# Nanobody mutations at the surface of a Nocardia SCP2 domain

The binder covers a patch of an SCP2 sterol-binding domain-containing protein from Nocardia, where exposed strands meet short helices and loops. This surface mixes hydrophobic side chains with charged and polar ones. The binder is a 113-residue nanobody (VHH).

Target sequence: MTRTLVLHAIFAEMPLRLLGDRVSGVESVVCWRIGQPQQVWTVTVAGAACTVHEGNSTVRPTVTLELETVPFLRMIAGQVGGMALMTTGRLRIKGSLTAARKIEDWFARD

Starting nanobody sequence: QVQLQESGGGLVQPGGSLRLSCAASGTIFDESVLGWYRQAPGKERELVASIDGDGRTYYAESVEGRFTISRDNVKNTLYLQMNSLKPEDTAMYYCRDQYSGSWGQGTQVTVSS

All structures and binding outcomes here are computed, and none is measured. Residues are numbered sequentially along each chain, without an antibody numbering scheme. Each round mutates the baseline, meaning the best design so far, and is compared with it.

## Round 1: Ser50→Tyr, Asp52→Leu and Arg96→Lys

Scoring of Ser50→Tyr, Asp52→Leu and Arg96→Lys together places predicted binding far below the baseline. In the starting binder, Asp52 of CDR2 rests against target Ser96 and Leu97 and hydrogen-bonds to the Leu97 backbone. Binder Ser50 only grazes target Met86 and Leu97, while Arg96 of CDR3 grazes target Met86 and Gly89. The variant has no reliable placement, so its contacts are unknown. Leucine cannot make the side-chain hydrogen bond, but this round cannot apportion the loss.

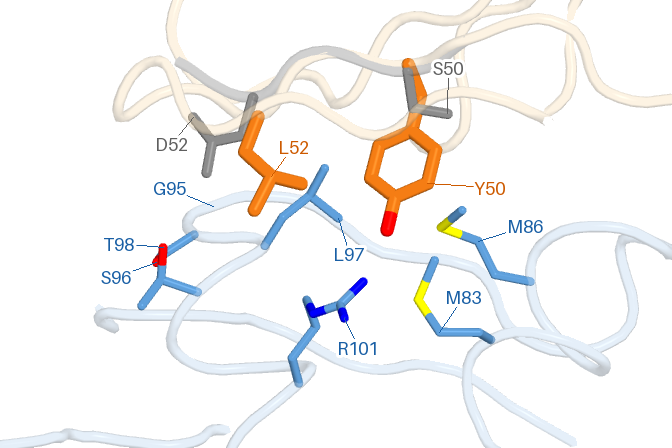
Asp52→Leu and Ser50→Tyr are laid onto the earlier pose near target Met86, Ser96 and Leu97, with old side chains gray, new ones orange and target residues blue. These views use one predicted model apiece and draw its polar contacts as dashes; the discussion ignores those that don't recur across predictions.

## Round 2: Ser50→Asp

Once Ser50→Asp is made, the binder is predicted to grip the target far more loosely than the baseline does. The serine lies at the fringe of target Met86 and Leu97, and the aspartate variant cannot be positioned with confidence. A plausible inference is that a charge is costly beside these hydrophobic side chains.

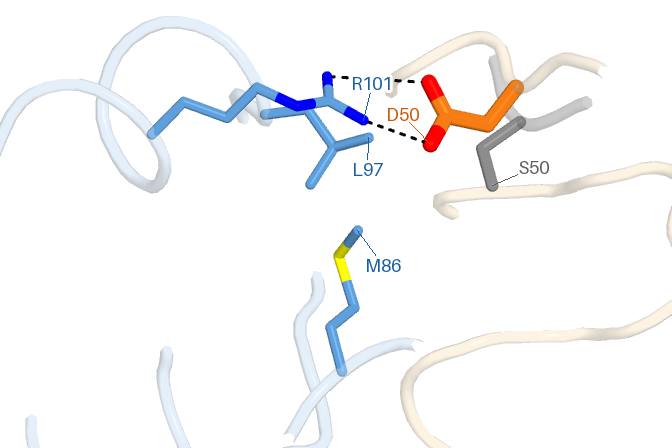
Ser50→Asp is shown with target Met86, Leu97 and Arg101.

## Round 3: Glu31→Ala

For Glu31→Ala, the model expects binding to fall sharply. Glu31 of CDR1 lies along target Arg60 and forms a salt bridge with it, while its backbone hydrogen-bonds to that of target Gly95. No dependable complex emerges with alanine. Since alanine retains the backbone groups, the missing side chain is the likelier cause.

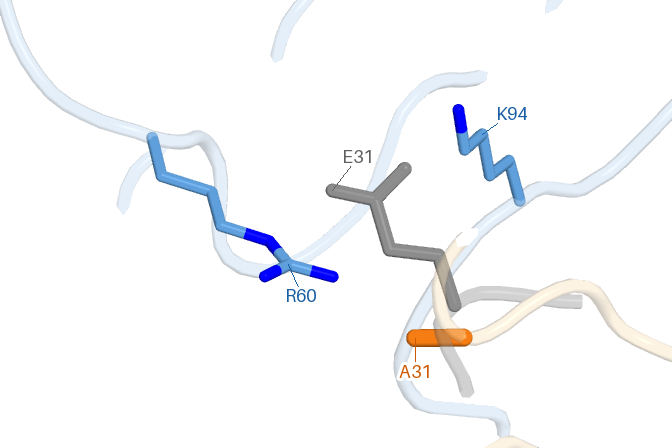
Glu31→Ala is shown with target Arg60 and Lys94.

## Round 4: Asp52→Glu

Predicted affinity after Asp52→Glu stands far below that of the baseline, and the binding mode becomes uncertain. Glutamate keeps the charge but adds a methylene group. The hydrogen bond from binder Asp52 to the target Leu97 backbone, at the start of a helix, may therefore depend on the shorter reach of aspartate.

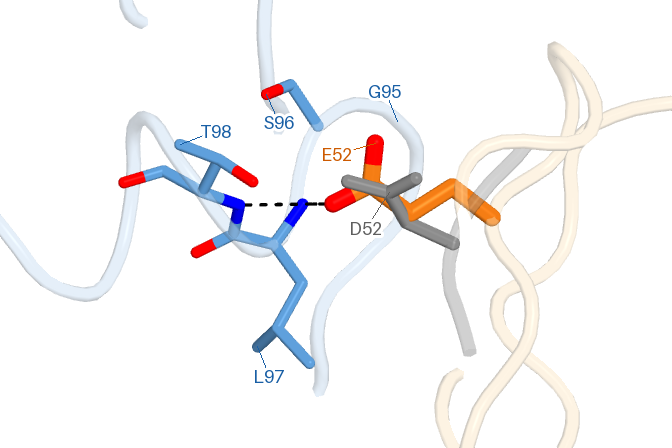
Asp52→Glu is shown with target Gly95, Ser96, Leu97 and Thr98.

## Round 5: Asp52→Leu

For binding to the target, Asp52→Leu alone is predicted to be strongly detrimental. The model finds no trustworthy arrangement. Leucine branches as aspartate does, but cannot accept a hydrogen bond from the target Leu97 backbone. Together with round 4, this suggests that both length and polarity matter. This mutation is also enough to produce a loss like that of round 1.

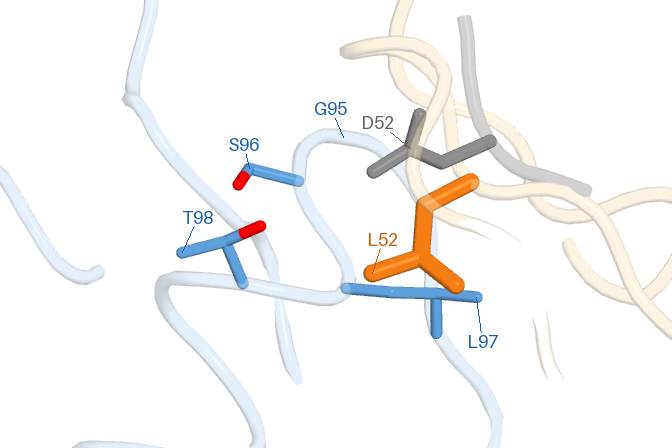
Asp52→Leu is laid onto the earlier pose beside target Gly95, Ser96, Leu97 and Thr98.

## Round 6: Ser50→Arg, Asp52→Glu and Asp54→Glu

Scoring of Ser50→Arg, Asp52→Glu and Asp54→Glu puts predicted binding far beneath the baseline. The pose is unresolved. All three mutations lengthen CDR2 side chains, including that of Asp54, which only brushes target Ser96. Asp52→Glu is already very costly alone, so little can be learned about the other two.

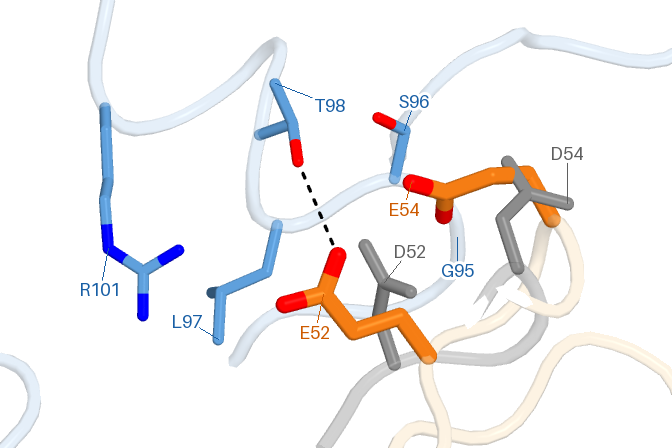
Asp52→Glu and Asp54→Glu are shown with target Ser96, Leu97, Thr98 and Arg101.

## Round 7: Arg56→Asn, Arg96→Asp and Tyr99→Gln

With Arg56→Asn, Arg96→Asp and Tyr99→Gln, the binder is expected to hold the target more loosely than the baseline does. Binder Arg56 hydrogen-bonds to target Thr98. Tyr99 of CDR3 spreads over target Thr64, Arg92, Ile93 and Lys94, with hydrogen bonds to Glu66, Arg92 and Ile93. The variant lacks a well-defined pose. Losing the aromatic ring could explain the decline, but so could the change at binder position 56 or the charge reversal at 96.

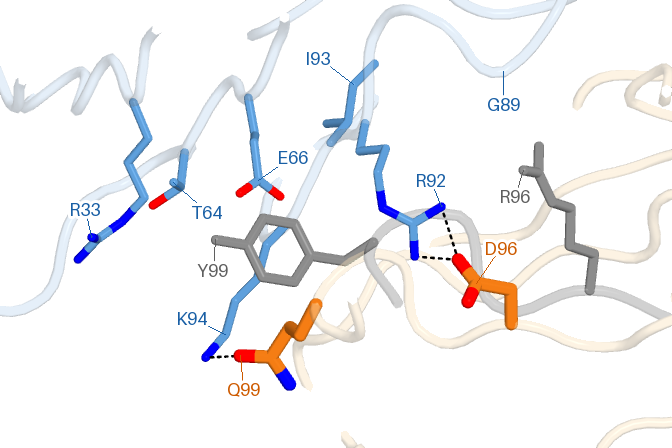
Tyr99→Gln and Arg96→Asp are shown with target Thr64, Glu66, Gly89, Arg92, Ile93 and Lys94.

## Round 8: Asp54→Ser

For Asp54→Ser, the model expects binding to hold about steady. The aspartate makes only marginal contact with target Ser96, and the serine makes no persistent contact. This CDR2 position appears peripheral, with no need for a negative charge. The starting design remains the baseline.

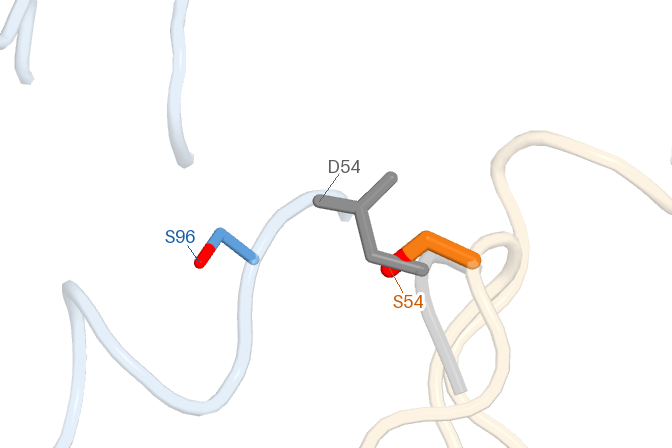
Asp54→Ser is shown with target Ser96.

## Round 9: Glu31→Thr

Computed affinity after Glu31→Thr lies far below that of the baseline. As with alanine, the binder cannot be placed reliably. Threonine is polar, but it is short and uncharged and cannot form the salt bridge to target Arg60. Both replacements point to a need for the charge of glutamate, its reach, or both.

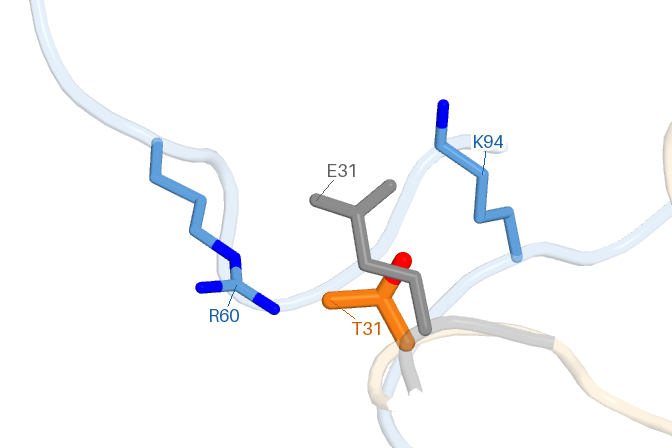
Glu31→Thr is shown with target Arg60 and Lys94.

## Round 10: Arg56→Ser

For binding to the target, Arg56→Ser is predicted to be beneficial. Both side chains hydrogen-bond to target Thr98, so the contacts do not explain the gain. Serine may make the bond with less flexibility to give up, or it may help by removing a positive charge near the helix that carries target Arg101. The Ser56 variant becomes the baseline.

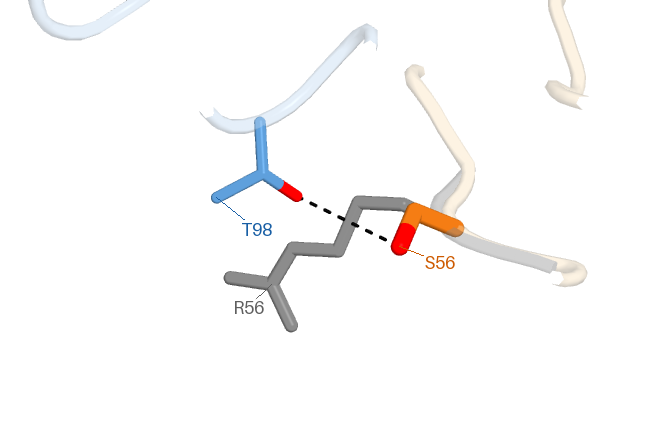
Arg56→Ser is shown with target Thr98.

## Round 11: Glu31→Asp, Val33→Thr and Arg96→Lys

Scoring of Glu31→Asp, Val33→Thr and Arg96→Lys places predicted binding far below the baseline. In that baseline, binder Glu31 keeps its backbone bond to target Gly95, binder Val33 sits against target Ile93 and Lys94, and binder Arg96 hydrogen-bonds to the target Gly89 backbone. The variant yields no credible pose. Each mutation looks conservative, yet they respectively shorten an acid, bring a hydroxyl to a nonpolar contact and remove a guanidinium group. Their effects cannot be separated.

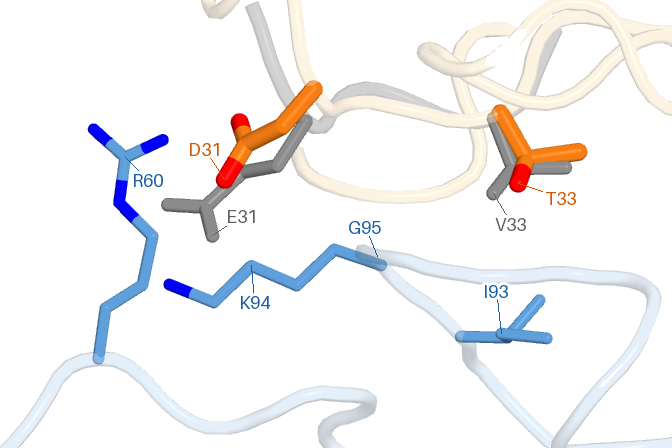
Val33→Thr and Glu31→Asp are laid onto the earlier pose near target Arg60, Ile93, Lys94 and Gly95.

## Round 12: Asp52→Tyr, Gln98→Phe and Tyr99→Glu

Once Asp52→Tyr, Gln98→Phe and Tyr99→Glu are made, the modelled grip is far looser than that of the baseline. Binder Gln98 pairs its backbone with that of target Ile93, but no contacts can be trusted in the variant. Replacing Asp52 and Tyr99 puts at risk both the bond to target Leu97 and the ring that covers the target strands. Phe98 cannot be judged in this company.

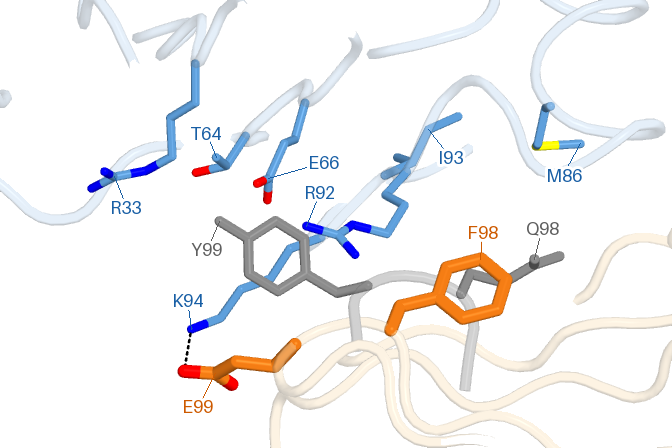
Tyr99→Glu and Gln98→Phe are shown with target Thr64, Glu66, Met86, Arg92, Ile93 and Lys94.

## Round 13: Tyr58→His

For Tyr58→His, the model expects little change in binding. Both CDR2 rings lean on target Met83, which suggests that a smaller, more polar ring serves this contact about equally well. The baseline keeps Tyr58.

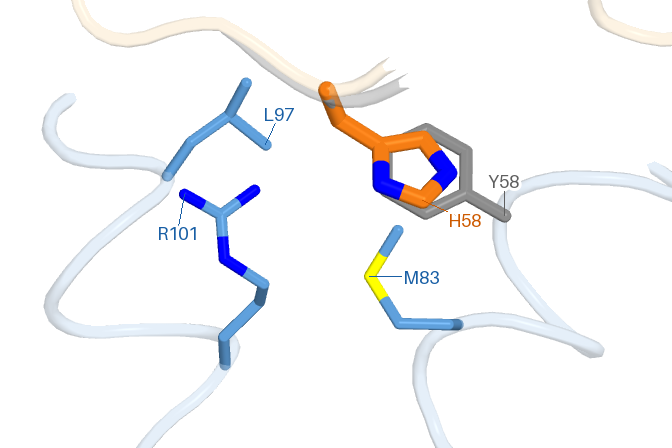
Tyr58→His is shown with target Met83, Leu97 and Arg101.

## Round 14: Tyr99→Glu

Predicted affinity after Tyr99→Glu alone stands far below that of the baseline. The tyrosine covers target Thr64, Glu66, Arg92, Ile93 and Lys94 and hydrogen-bonds to Glu66. With glutamate, the placement is uncertain. Despite the basic target residues nearby, this site seems to favor a broad ring, and an acid may also be repelled by Glu66.

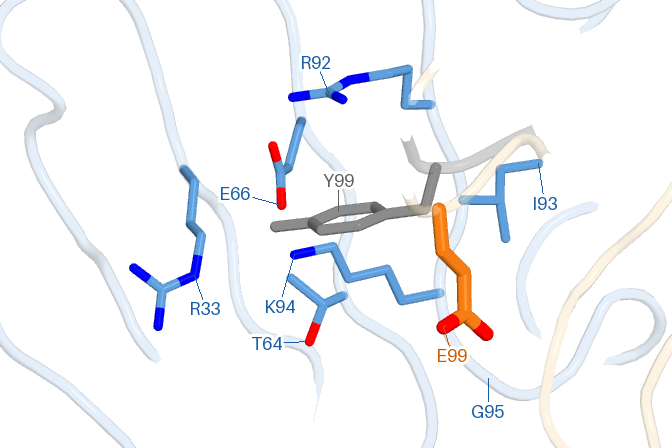
Tyr99→Glu is shown with target Arg33, Thr64, Glu66, Arg92, Ile93 and Lys94.

## Round 15: Gln98→Leu

For binding to the target, Gln98→Leu is computed to be favorable. Leucine preserves the backbone hydrogen bond to target Ile93 and adds side-chain contact with target Met86 and Ile93. The gain plausibly comes from covering these hydrophobic residues with a nonpolar group. Elsewhere, binder Asp30 gains a salt bridge to target Arg60, and binder Val33 gains contact with target Leu97. Leu98 joins Ser56 in the baseline.

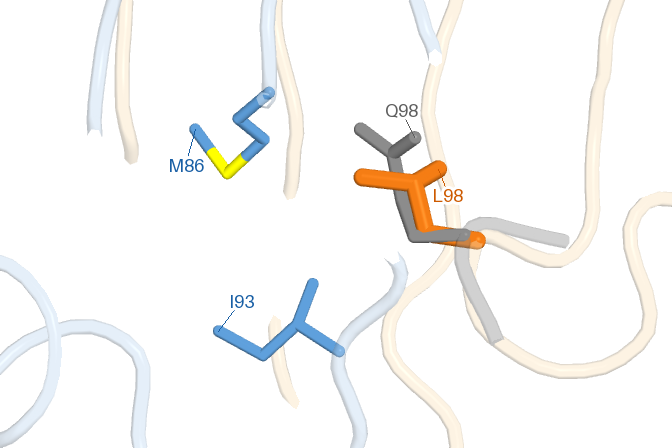
Gln98→Leu is shown with target Met86 and Ile93.

## Round 16: Thr57→Ala, Leu98→Phe and Tyr99→Trp

Scoring of Thr57→Ala, Leu98→Phe and Tyr99→Trp places predicted binding above the baseline. Binder Phe98 keeps the contacts of leucine. Trp99 gives up the hydrogen bonds to target Glu66 and Arg92, but covers the same strand surface, extends to target Arg33 and pairs its backbone with target Ile93. Binder Thr57 only skims target Leu97 and Arg101, and alanine has no lasting contact.

Other binder residues shift as well. Tyr58 leaves target Met83 for Leu97 and hydrogen-bonds to target Thr98. In the framework, Tyr37 moves its hydrogen bond from the backbone of target Met86 to that of Thr87, while Leu47 loses contact with Thr87. Broader aromatic coverage may contribute, but no single mutation can take the credit. All three are carried forward.

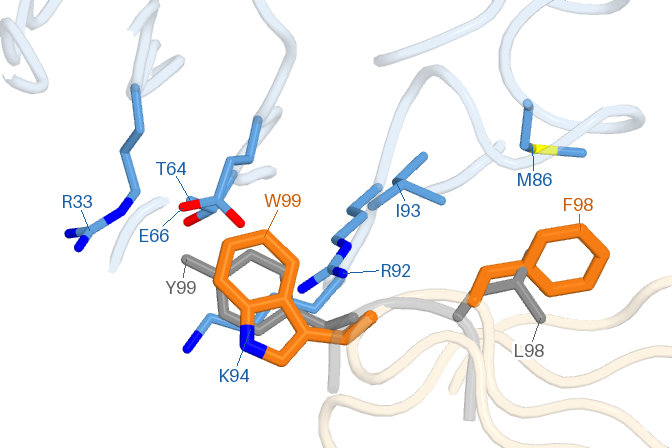
Tyr99→Trp and Leu98→Phe are shown with target Arg33, Thr64, Glu66, Met86, Arg92, Ile93 and Lys94.

## Round 17: Asp30→Pro, Gly53→Phe and Tyr58→Phe

Once Asp30→Pro, Gly53→Phe and Tyr58→Phe are made, the binder is predicted to grip less tightly than the baseline does. Binder Phe58 lies against target Leu97, Thr98 and Arg101, but lacks the hydroxyl for the hydrogen bond to Thr98. Binder Pro30 and Phe53 lose the faint contacts of their predecessors with target Arg60 and Gly95, respectively. Binder Trp99 loses its backbone bond to target Ile93, and the bond from binder Tyr37 returns to target Met86. The lost hydrogen bonds may explain the decline, although adding proline and removing glycine could also strain the loops. The baseline is unchanged.

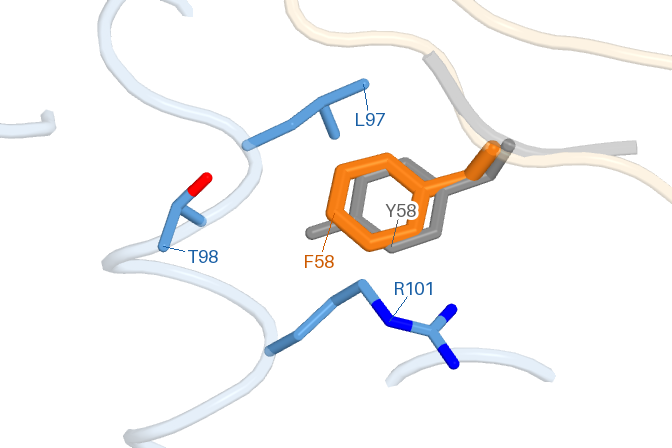
Tyr58→Phe is shown with target Leu97, Thr98 and Arg101.

## The resulting design and what the target favors

The best design is that of round 16, which differs from the start by Arg56→Ser, Thr57→Ala, Gln98→Phe and Tyr99→Trp. Its predicted binding is far stronger than that of the starting design, and its interface is modelled with confidence.

Final nanobody sequence: QVQLQESGGGLVQPGGSLRLSCAASGTIFDESVLGWYRQAPGKERELVASIDGDGSAYYAESVEGRFTISRDNVKNTLYLQMNSLKPEDTAMYYCRDFWSGSWGQGTQVTVSS

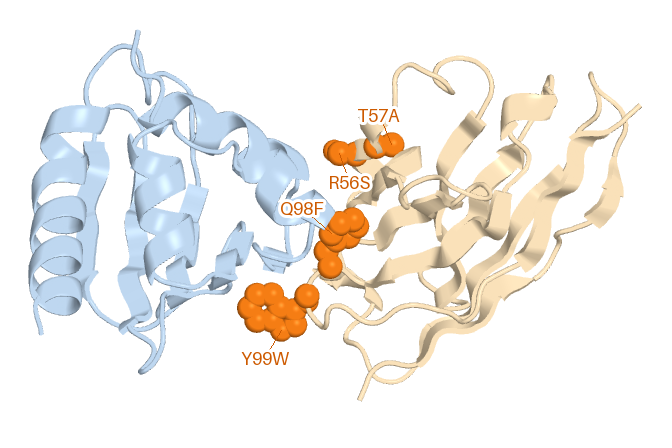
The whole final complex is shown with the target pale blue, the binder pale orange and the side chains that differ from the start as orange spheres.

The predictions favor a hydrophobic side chain, leucine or phenylalanine, at binder position 98 against target Met86 and Ile93. At binder position 99 they favor a large aromatic ring across the strands around target Thr64, Glu66 and Arg92 to Lys94. They also favor keeping binder Glu31 opposite target Arg60 and binder Asp52 at the target Leu97 backbone, with serine preferred to arginine at binder position 56 beside target Thr98.

Binder Val33 against target Ile93, Lys94 and Leu97, and binder Tyr37 at the target Thr87 backbone, support the interface, though neither is tested alone. Binder position 54 tolerates serine. Position 58 tolerates histidine while facing target Met83, but in the final pose its tyrosine hydroxyl bonds to target Thr98 and may be worth keeping.

On the binder, the predictions argue against alanine or threonine at 31, aspartate at 50, glutamate or leucine at 52, and glutamate at 99.